A protein surface covered in charged and polar side chains is already well served by water, so a binder has to replace the interactions it displaces. That is the problem posed by PurS, a subunit of phosphoribosylformylglycinamidine synthase from a Bacillota bacterium. Every structure and binding effect here is inferred by computation, and none has been observed.

The target: MKFQGKIKIKLRPSILDPHAHATMKVLQTQGYSNVESLLIGKFMEVVVEAPSLEEAENLIHLLCQEVLTNPIMEDYELEVREV

The starting nanobody: QVQLQESGGGLVQAGGSLRLSCAASGGRLSRGLMAWFRQAPGKAREFAAGISWEDGTTDYEDSVKGRFTISRDNAKNTMYLQMNSLKPEDTAVYYCAAAKGHSTRYLRRRGVYIYWGKGTQVTVSS

Structure prediction before any mutation:
């Protein structure tokens, strides 16, 4: 069976994002002073073969923690569905 | 790569105490989550206690709160569960579980834990 994982990946709140910080400075300099915050993250979609939804979720959690994210700096949220 | 080994289970009379240990090897968990789950006969594996390796935040399932204490030893990469005032309903296989790099909001969430020990039996006789 095939399952799709949709993964939202963000830096932990305690980690300074240089790209977001620099982008905020550009926004302020160009007159967009009403922009109060900016969060930049990654989105991934992965398709896996697994015998069940539970096994697909377990596999994608493993991939996230070992390969797809940096667990020291990033958090992720996962949604899995059959496709 | 991460391997978890539980120890300290056994048979104890109601009202007694046990201390479980979970040694982690094959990787660092210095920012991760660790937890104890337990599975009573005929029941699902349920969260009992968890700890964040990063900041020491703990959480407990309501039925064990005040009786169980989870702790960590960062130097030994080991988590402990002190179980006091044990009751027959605490009888279960206790599993150590770990996840890398997660915030404490996921402490209770079984699906986040990707590393599991083989479990240790705790039997509390009346």

Numbering runs sequentially along each chain, with no antibody scheme. Each round makes swaps in the incumbent, the best design so far. The starting nanobody has no reliable placement on PurS, so its contacts are unknown.

## Round 1: two glycines

What does G101Y+G111R do to the strength of the complex? Neither CDR3 glycine has a known partner. The pair is predicted to weaken it. The placement stays uncertain, so contacts offer no explanation.

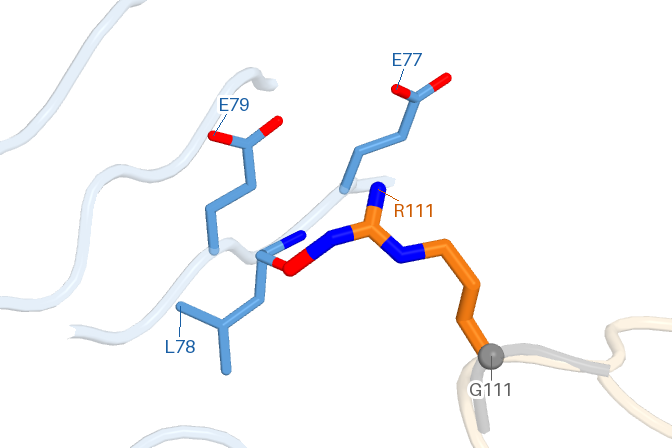
G111R near target Glu77, Leu78 and Glu79, with the old binder overlaid on the new pose, the old residue gray, the new orange and the target blue. Only one of the repeated predictions is pictured each time, with dashes for its possible hydrogen bonds; the text counts only contacts that most of the models share.

## Round 2: arginine in CDR1

Does R31H, replacing an arginine with no established contacts, improve or worsen binding? Neither; the prediction looks neutral. Histidine is shorter and mostly uncharged, but the nanobody remains unsettled.

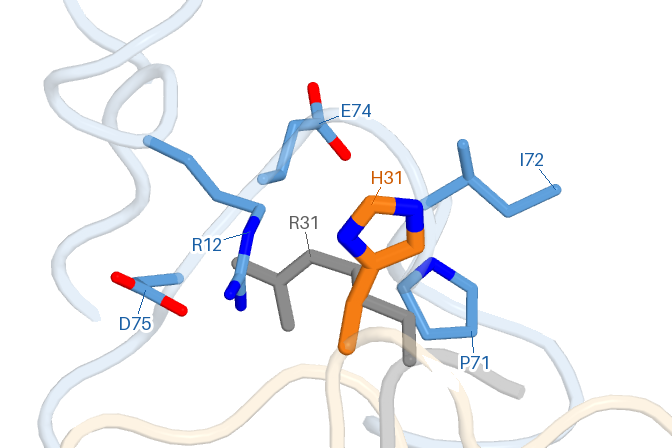
R31H with target Arg12, Pro71 and Ile72.

## Round 3: leucine and serine

Is binding impaired by A99L+G111S, which enlarges two small CDR3 residues of unknown placement? Yes, predicted binding suffers. No dependable pose emerges, and neither swap can be singled out.

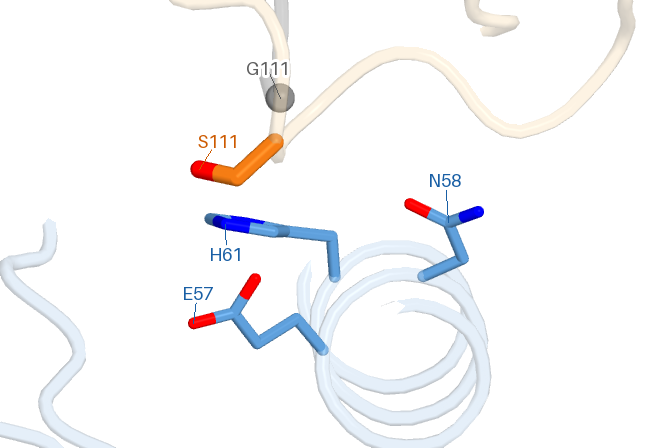
G111S with target Glu57, Asn58 and His61.

## Round 4: asparagine at 100

Is K100N likely to hurt the interaction? The CDR3 lysine has no assigned partner. Yes, the swap is expected to hurt. Losing a positive charge could matter against an acidic target, though no trustworthy structure confirms this.

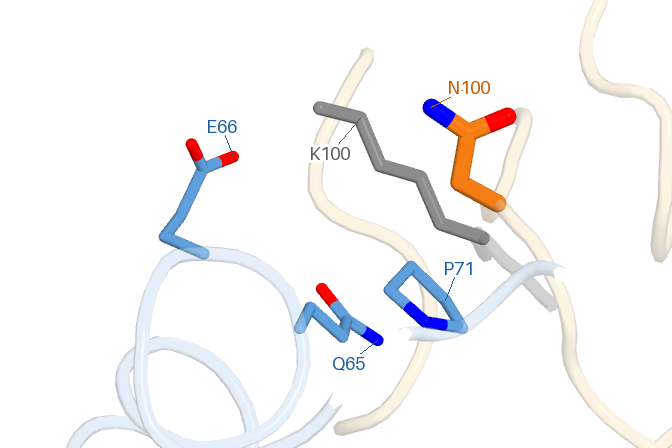
K100N with target Gln65, Glu66 and Pro71.

## Round 5: two aromatics

What does H102F+V112W, at two unplaced CDR3 residues, do to the complex? Nothing notable to its computed strength. The added hydrophobic surface finds no definite home.

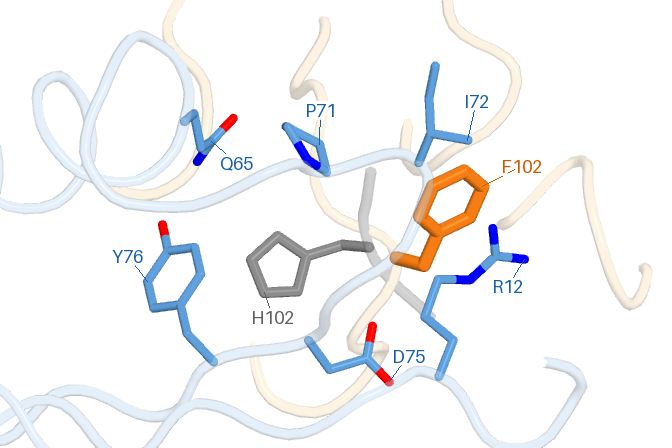
H102F with target Arg12, Gln65 and Tyr76.

## Round 6: serine at 100

Does K100S help or harm binding, with the lysine's contacts still unknown? It harms predicted binding. The pose remains unclear, but two short, neutral, polar replacements have now fared poorly here.

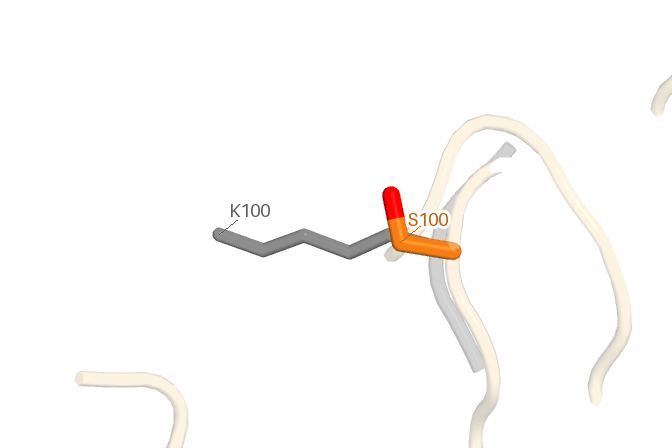
K100S, with the old binder overlaid on the new pose and no target residue close enough to draw.

## Round 7: two positive charges

Is binding impaired by R31I+K100F, which makes two unplaced basic residues hydrophobic? No, it is predicted to be preserved, still without a clear pose. Charge at 100 therefore cannot be the whole story: bulk may substitute, or the swaps may offset each other.

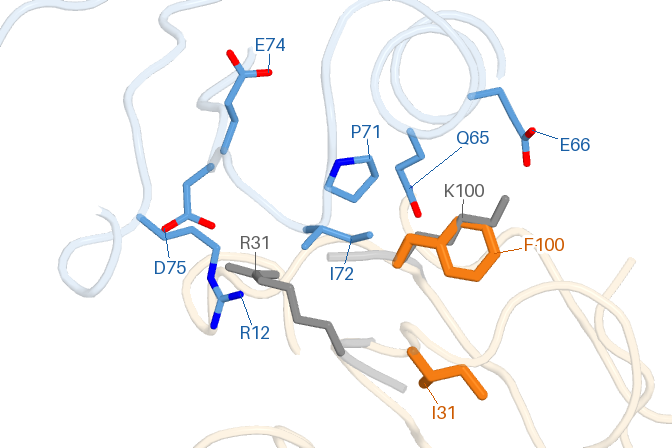
R31I+K100F with target Arg12, Gln65, Glu66 and Pro71.

## Round 8: rings at 111 and 114

Would G111H+I114F hurt the interaction? Neither original residue has a known contact. Yes, the model suggests it would. With docking still uncertain, the cause is unexplained.

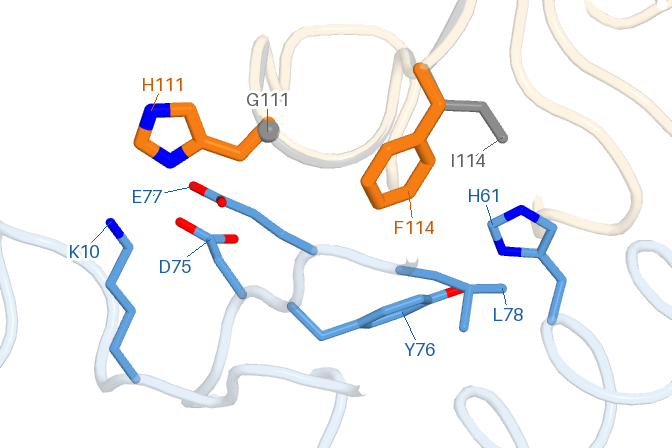
G111H+I114F near target His61, Tyr76 and Leu78, with the old binder overlaid on the new pose.

## Round 9: aspartate at 111

What does G111D do to the complex, putting a negative charge on this unplaced glycine? Its predicted strength hardly moves, and no settled pose appears.

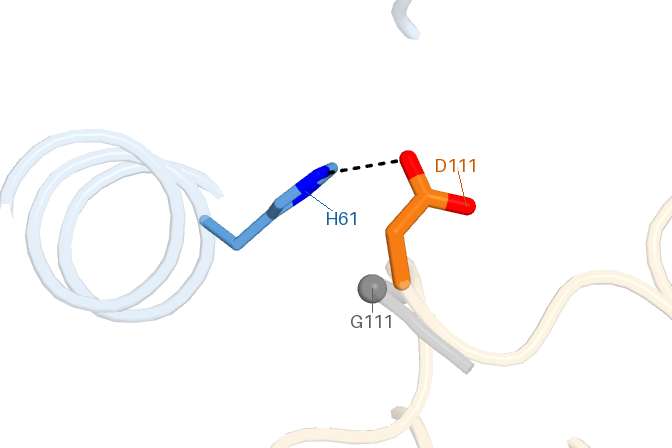
G111D with target His61.

## Round 10: glutamine at 106

Does Y106Q, removing a CDR3 ring with no established partner, improve or worsen binding? Neither, by the calculation. The glutamine makes no lasting contact with PurS.

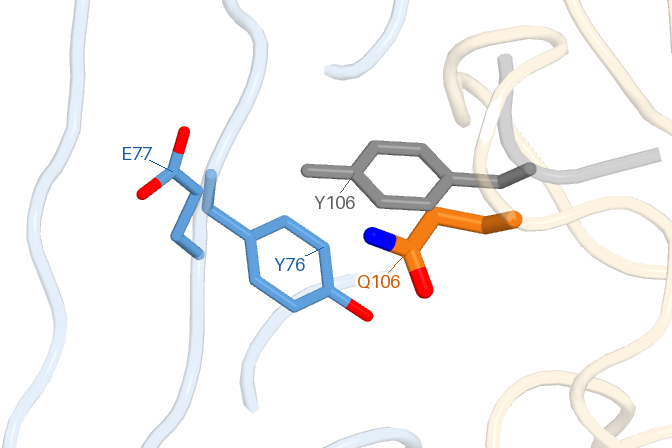
Y106Q with target Tyr76 and Glu77.

## Round 11: a shorter acid

Is binding impaired by E54D in the binder's CDR2, where the glutamate's contacts are unknown? No, modelled binding holds. The charge is kept and the placement stays unresolved. The starting design is still the incumbent.

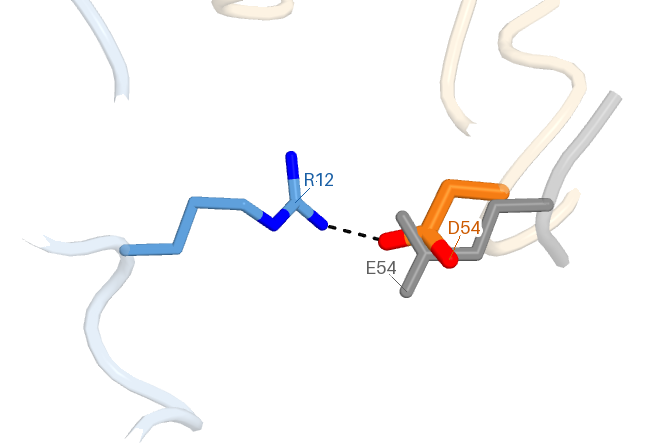
Binder swap E54D with target Arg12.

## Round 12: proline at 111

Is G111P likely to hurt, given a glycine that still has no identified partner? No, it is predicted to help greatly, and this becomes the incumbent.

The nanobody now has a defined pose. Pro111 rests against the target's helical Glu57 and Asn58, and its backbone hydrogen-bonds to Asn58. Proline's ring restricts the backbone, so it plausibly holds CDR3 in a shape that fits the helix. That would explain why aspartate, and the pairs containing arginine, serine or histidine here, brought no gain.

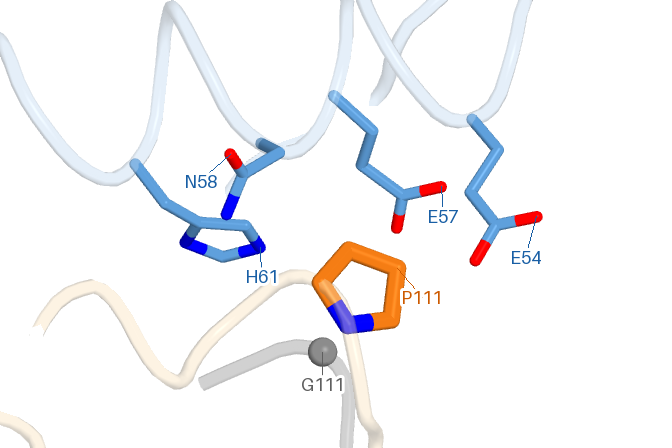
G111P with target Glu54, Glu57, Asn58 and His61.

## Round 13: threonine at 101

What does G101T do to the strength of the complex? The glycine only grazes target Pro71, Glu74 and Asp75. The swap is predicted to strengthen it and is carried forward.

Thr101 just brushes target Gln65 and Tyr76, so the benefit may come from repositioning the loop. Binder His102 now lies against target Arg12, and binder Tyr106 against target His61. Binder Arg31 leaves target Ile72 and Arg12, ending a close approach between two positive charges.

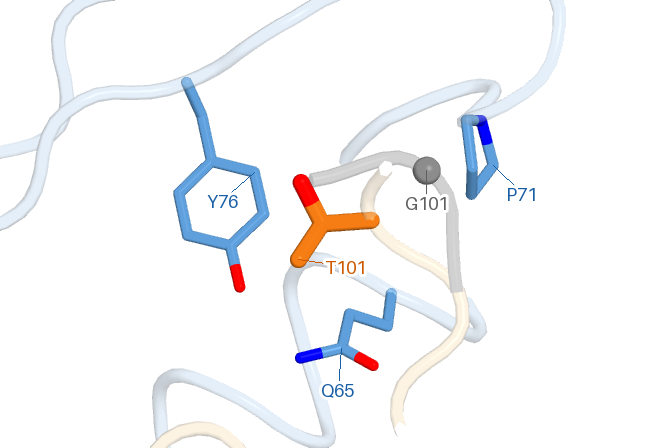
G101T with target Gln65, Pro71 and Tyr76.

## Round 14: glycine in CDR1

Does S30G improve or worsen binding? The serine has no persistent contact with PurS. Neither; predicted binding is level. Glycine also stays out of the interface, and the incumbent stands.

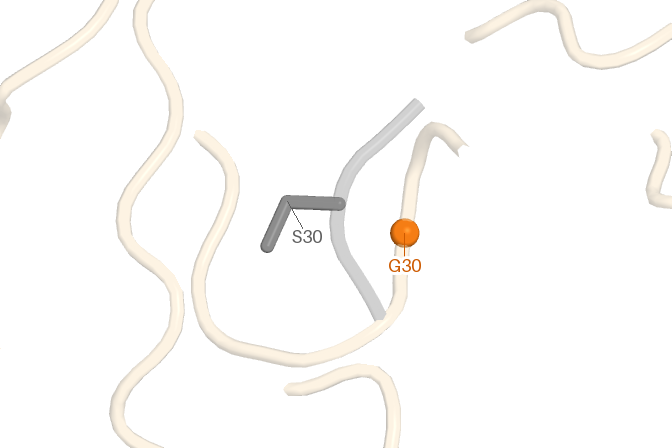
S30G, with the old binder overlaid on the new pose and no target residue close enough to draw.

## Round 15: two smaller side chains

Is binding impaired by L29S+V112A? Leu29 in CDR1 has no regular partner, while Val112 sits against target His61 and hydrogen-bonds to Gln65 through its backbone. Not at all; predicted binding is enhanced, and both swaps join the incumbent.

Ala112 keeps both interactions, Ser29 makes no stable contact, and binder Tyr106 gains packing against target Tyr76. A smaller residue at 112 may let the loop sit closer, but neither swap is tested alone.

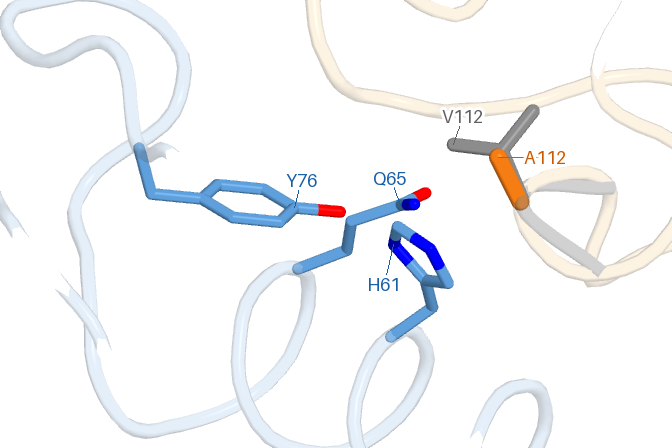
V112A with target His61, Gln65 and Tyr76.

## Round 16: position 30 again

Would S30G hurt now that its neighbor is serine? Ser30 still has no consistent target contact. No, the modelled interaction stays about the same. Glycine finds no partner either, and the swap is left behind.

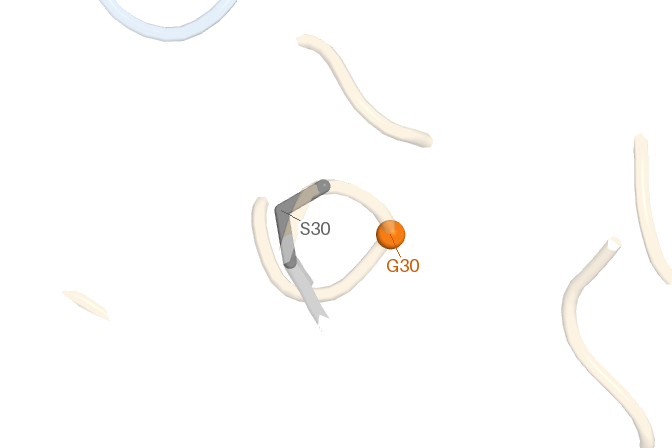
S30G, with no target residue close enough to draw.

## Round 17: positions 106 and 109

What does Y106F+R109Y do to the complex? Tyr106 nestles against target His61 and Tyr76 and hydrogen-bonds to the strand backbone at Tyr76 and Leu78. Arg109 forms a salt bridge with target Glu57. The pair weakens the predicted complex.

Phe106 keeps the packing but, lacking a hydroxyl, loses the hydrogen bonds. Tyr109 hydrogen-bonds to Glu57 and touches His61, but cannot form a salt bridge. Binder Pro111 also loses its packing on Glu57. Any of these losses could contribute.

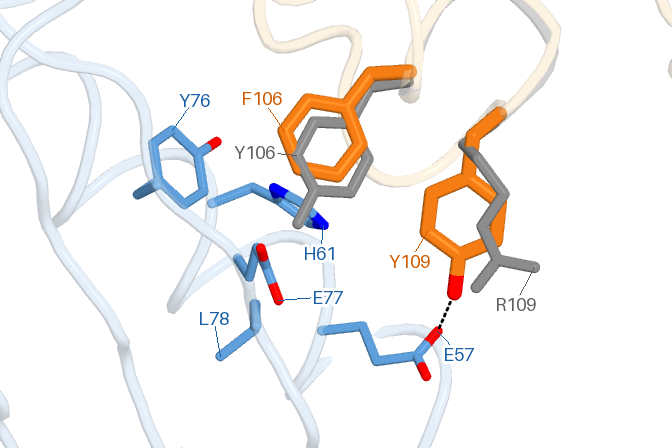
Y106F+R109Y with target Glu57, His61, Tyr76 and Leu78.

## Round 18: alanine at 113

Does Y113A improve or worsen binding? The tyrosine's one contact is a hydrogen bond from its backbone to target Asn58. The swap worsens computed binding.

Ala113 loses that contact, and binder Pro111 loses its own bond to Asn58. Alanine has the same backbone atoms, so the ring probably helps hold the loop in position.

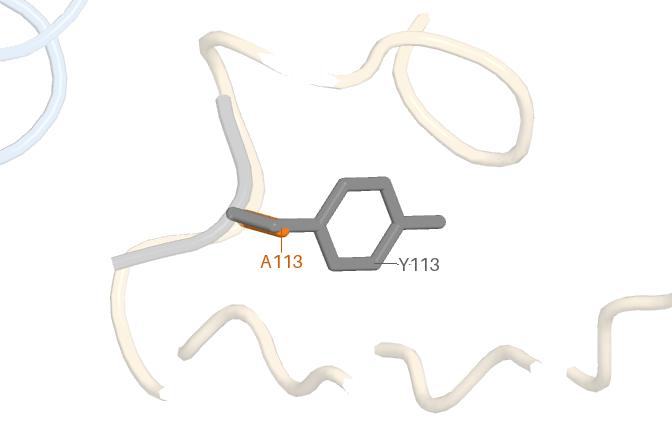
Y113A, with no target residue close enough to draw.

## Round 19: positions 100 and 106

Is binding impaired by K100R+Y106I? Lys100 lies along target Gln65, Glu66 and Pro71, with a backbone hydrogen bond to Gln65 and a salt bridge to Glu66. Tyr106 still spans helix and strand. Yes, the prediction is impaired.

Arg100 adds a hydrogen bond to Gln65's backbone but loses contact with Glu66, despite keeping the charge. Ile106 merely skims His61, giving up the strand. Both losses are plausible causes, and the pair cannot separate them.

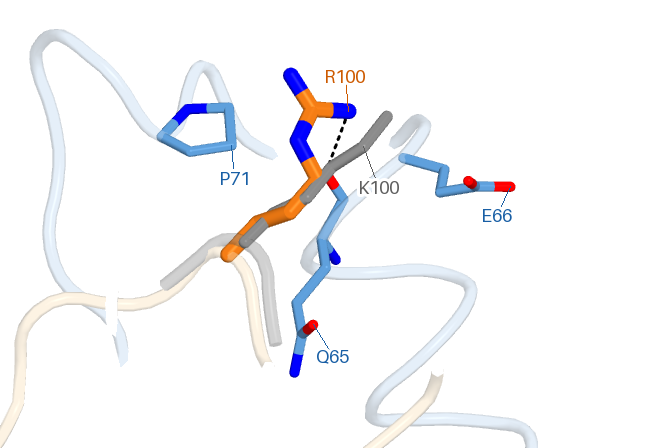
K100R with target Gln65, Glu66 and Pro71.

## What PurS wants

The best design is the round 15 incumbent, carrying L29S+G101T+G111P+V112A: QVQLQESGGGLVQAGGSLRLSCAASGGRSSRGLMAWFRQAPGKAREFAAGISWEDGTTDYEDSVKGRFTISRDNAKNTMYLQMNSLKPEDTAVYYCAAAKTHSTRYLRRRPAYIYWGKGTQVTVSS

Its predicted binding is far better than the start's, though confidence in the interface is only moderate.

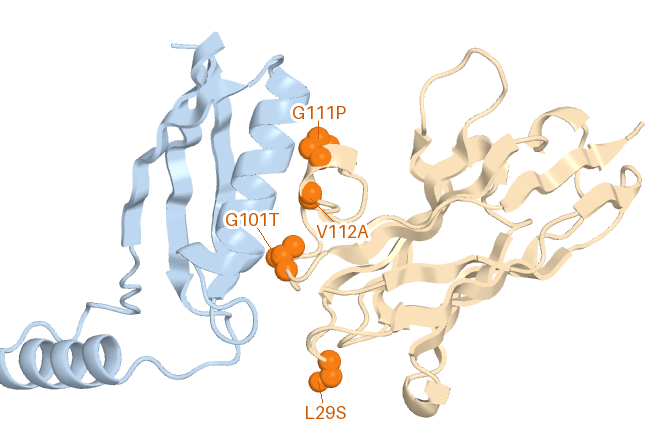
The final complex, with the target pale blue, the binder pale orange and side chains that differ from the start as orange spheres.

The predictions favor a well-shaped CDR3 laid across the target's helix and nearby strand. Proline at binder position 111 matters most, with threonine at 101 and tyrosine at 113 apparently supporting the loop. A small alanine suffices at 112. Tyrosine suits 106, offering a ring for target His61 and Tyr76 and a hydroxyl for the strand backbone, which binder Arg105 also hydrogen-bonds.

The modelled charges are complementary: binder Lys100, Arg109 and Arg110 pair with target Glu66, Glu57 and Glu54, respectively. Target Arg12 meets the binder's own Glu54 and His102. Binder Ile114 covers target Leu62, Gln65 and Glu66, while binder Tyr115 hydrogen-bonds to Glu66. Several of these contacts are never tested by a swap in this pose.

The predictions argue against short polar residues at 100, removing the ring at 113, and paired swaps that sacrifice Tyr106's hydrogen bonds along with a salt bridge. Keeping a positive charge away from target Arg12 may also help.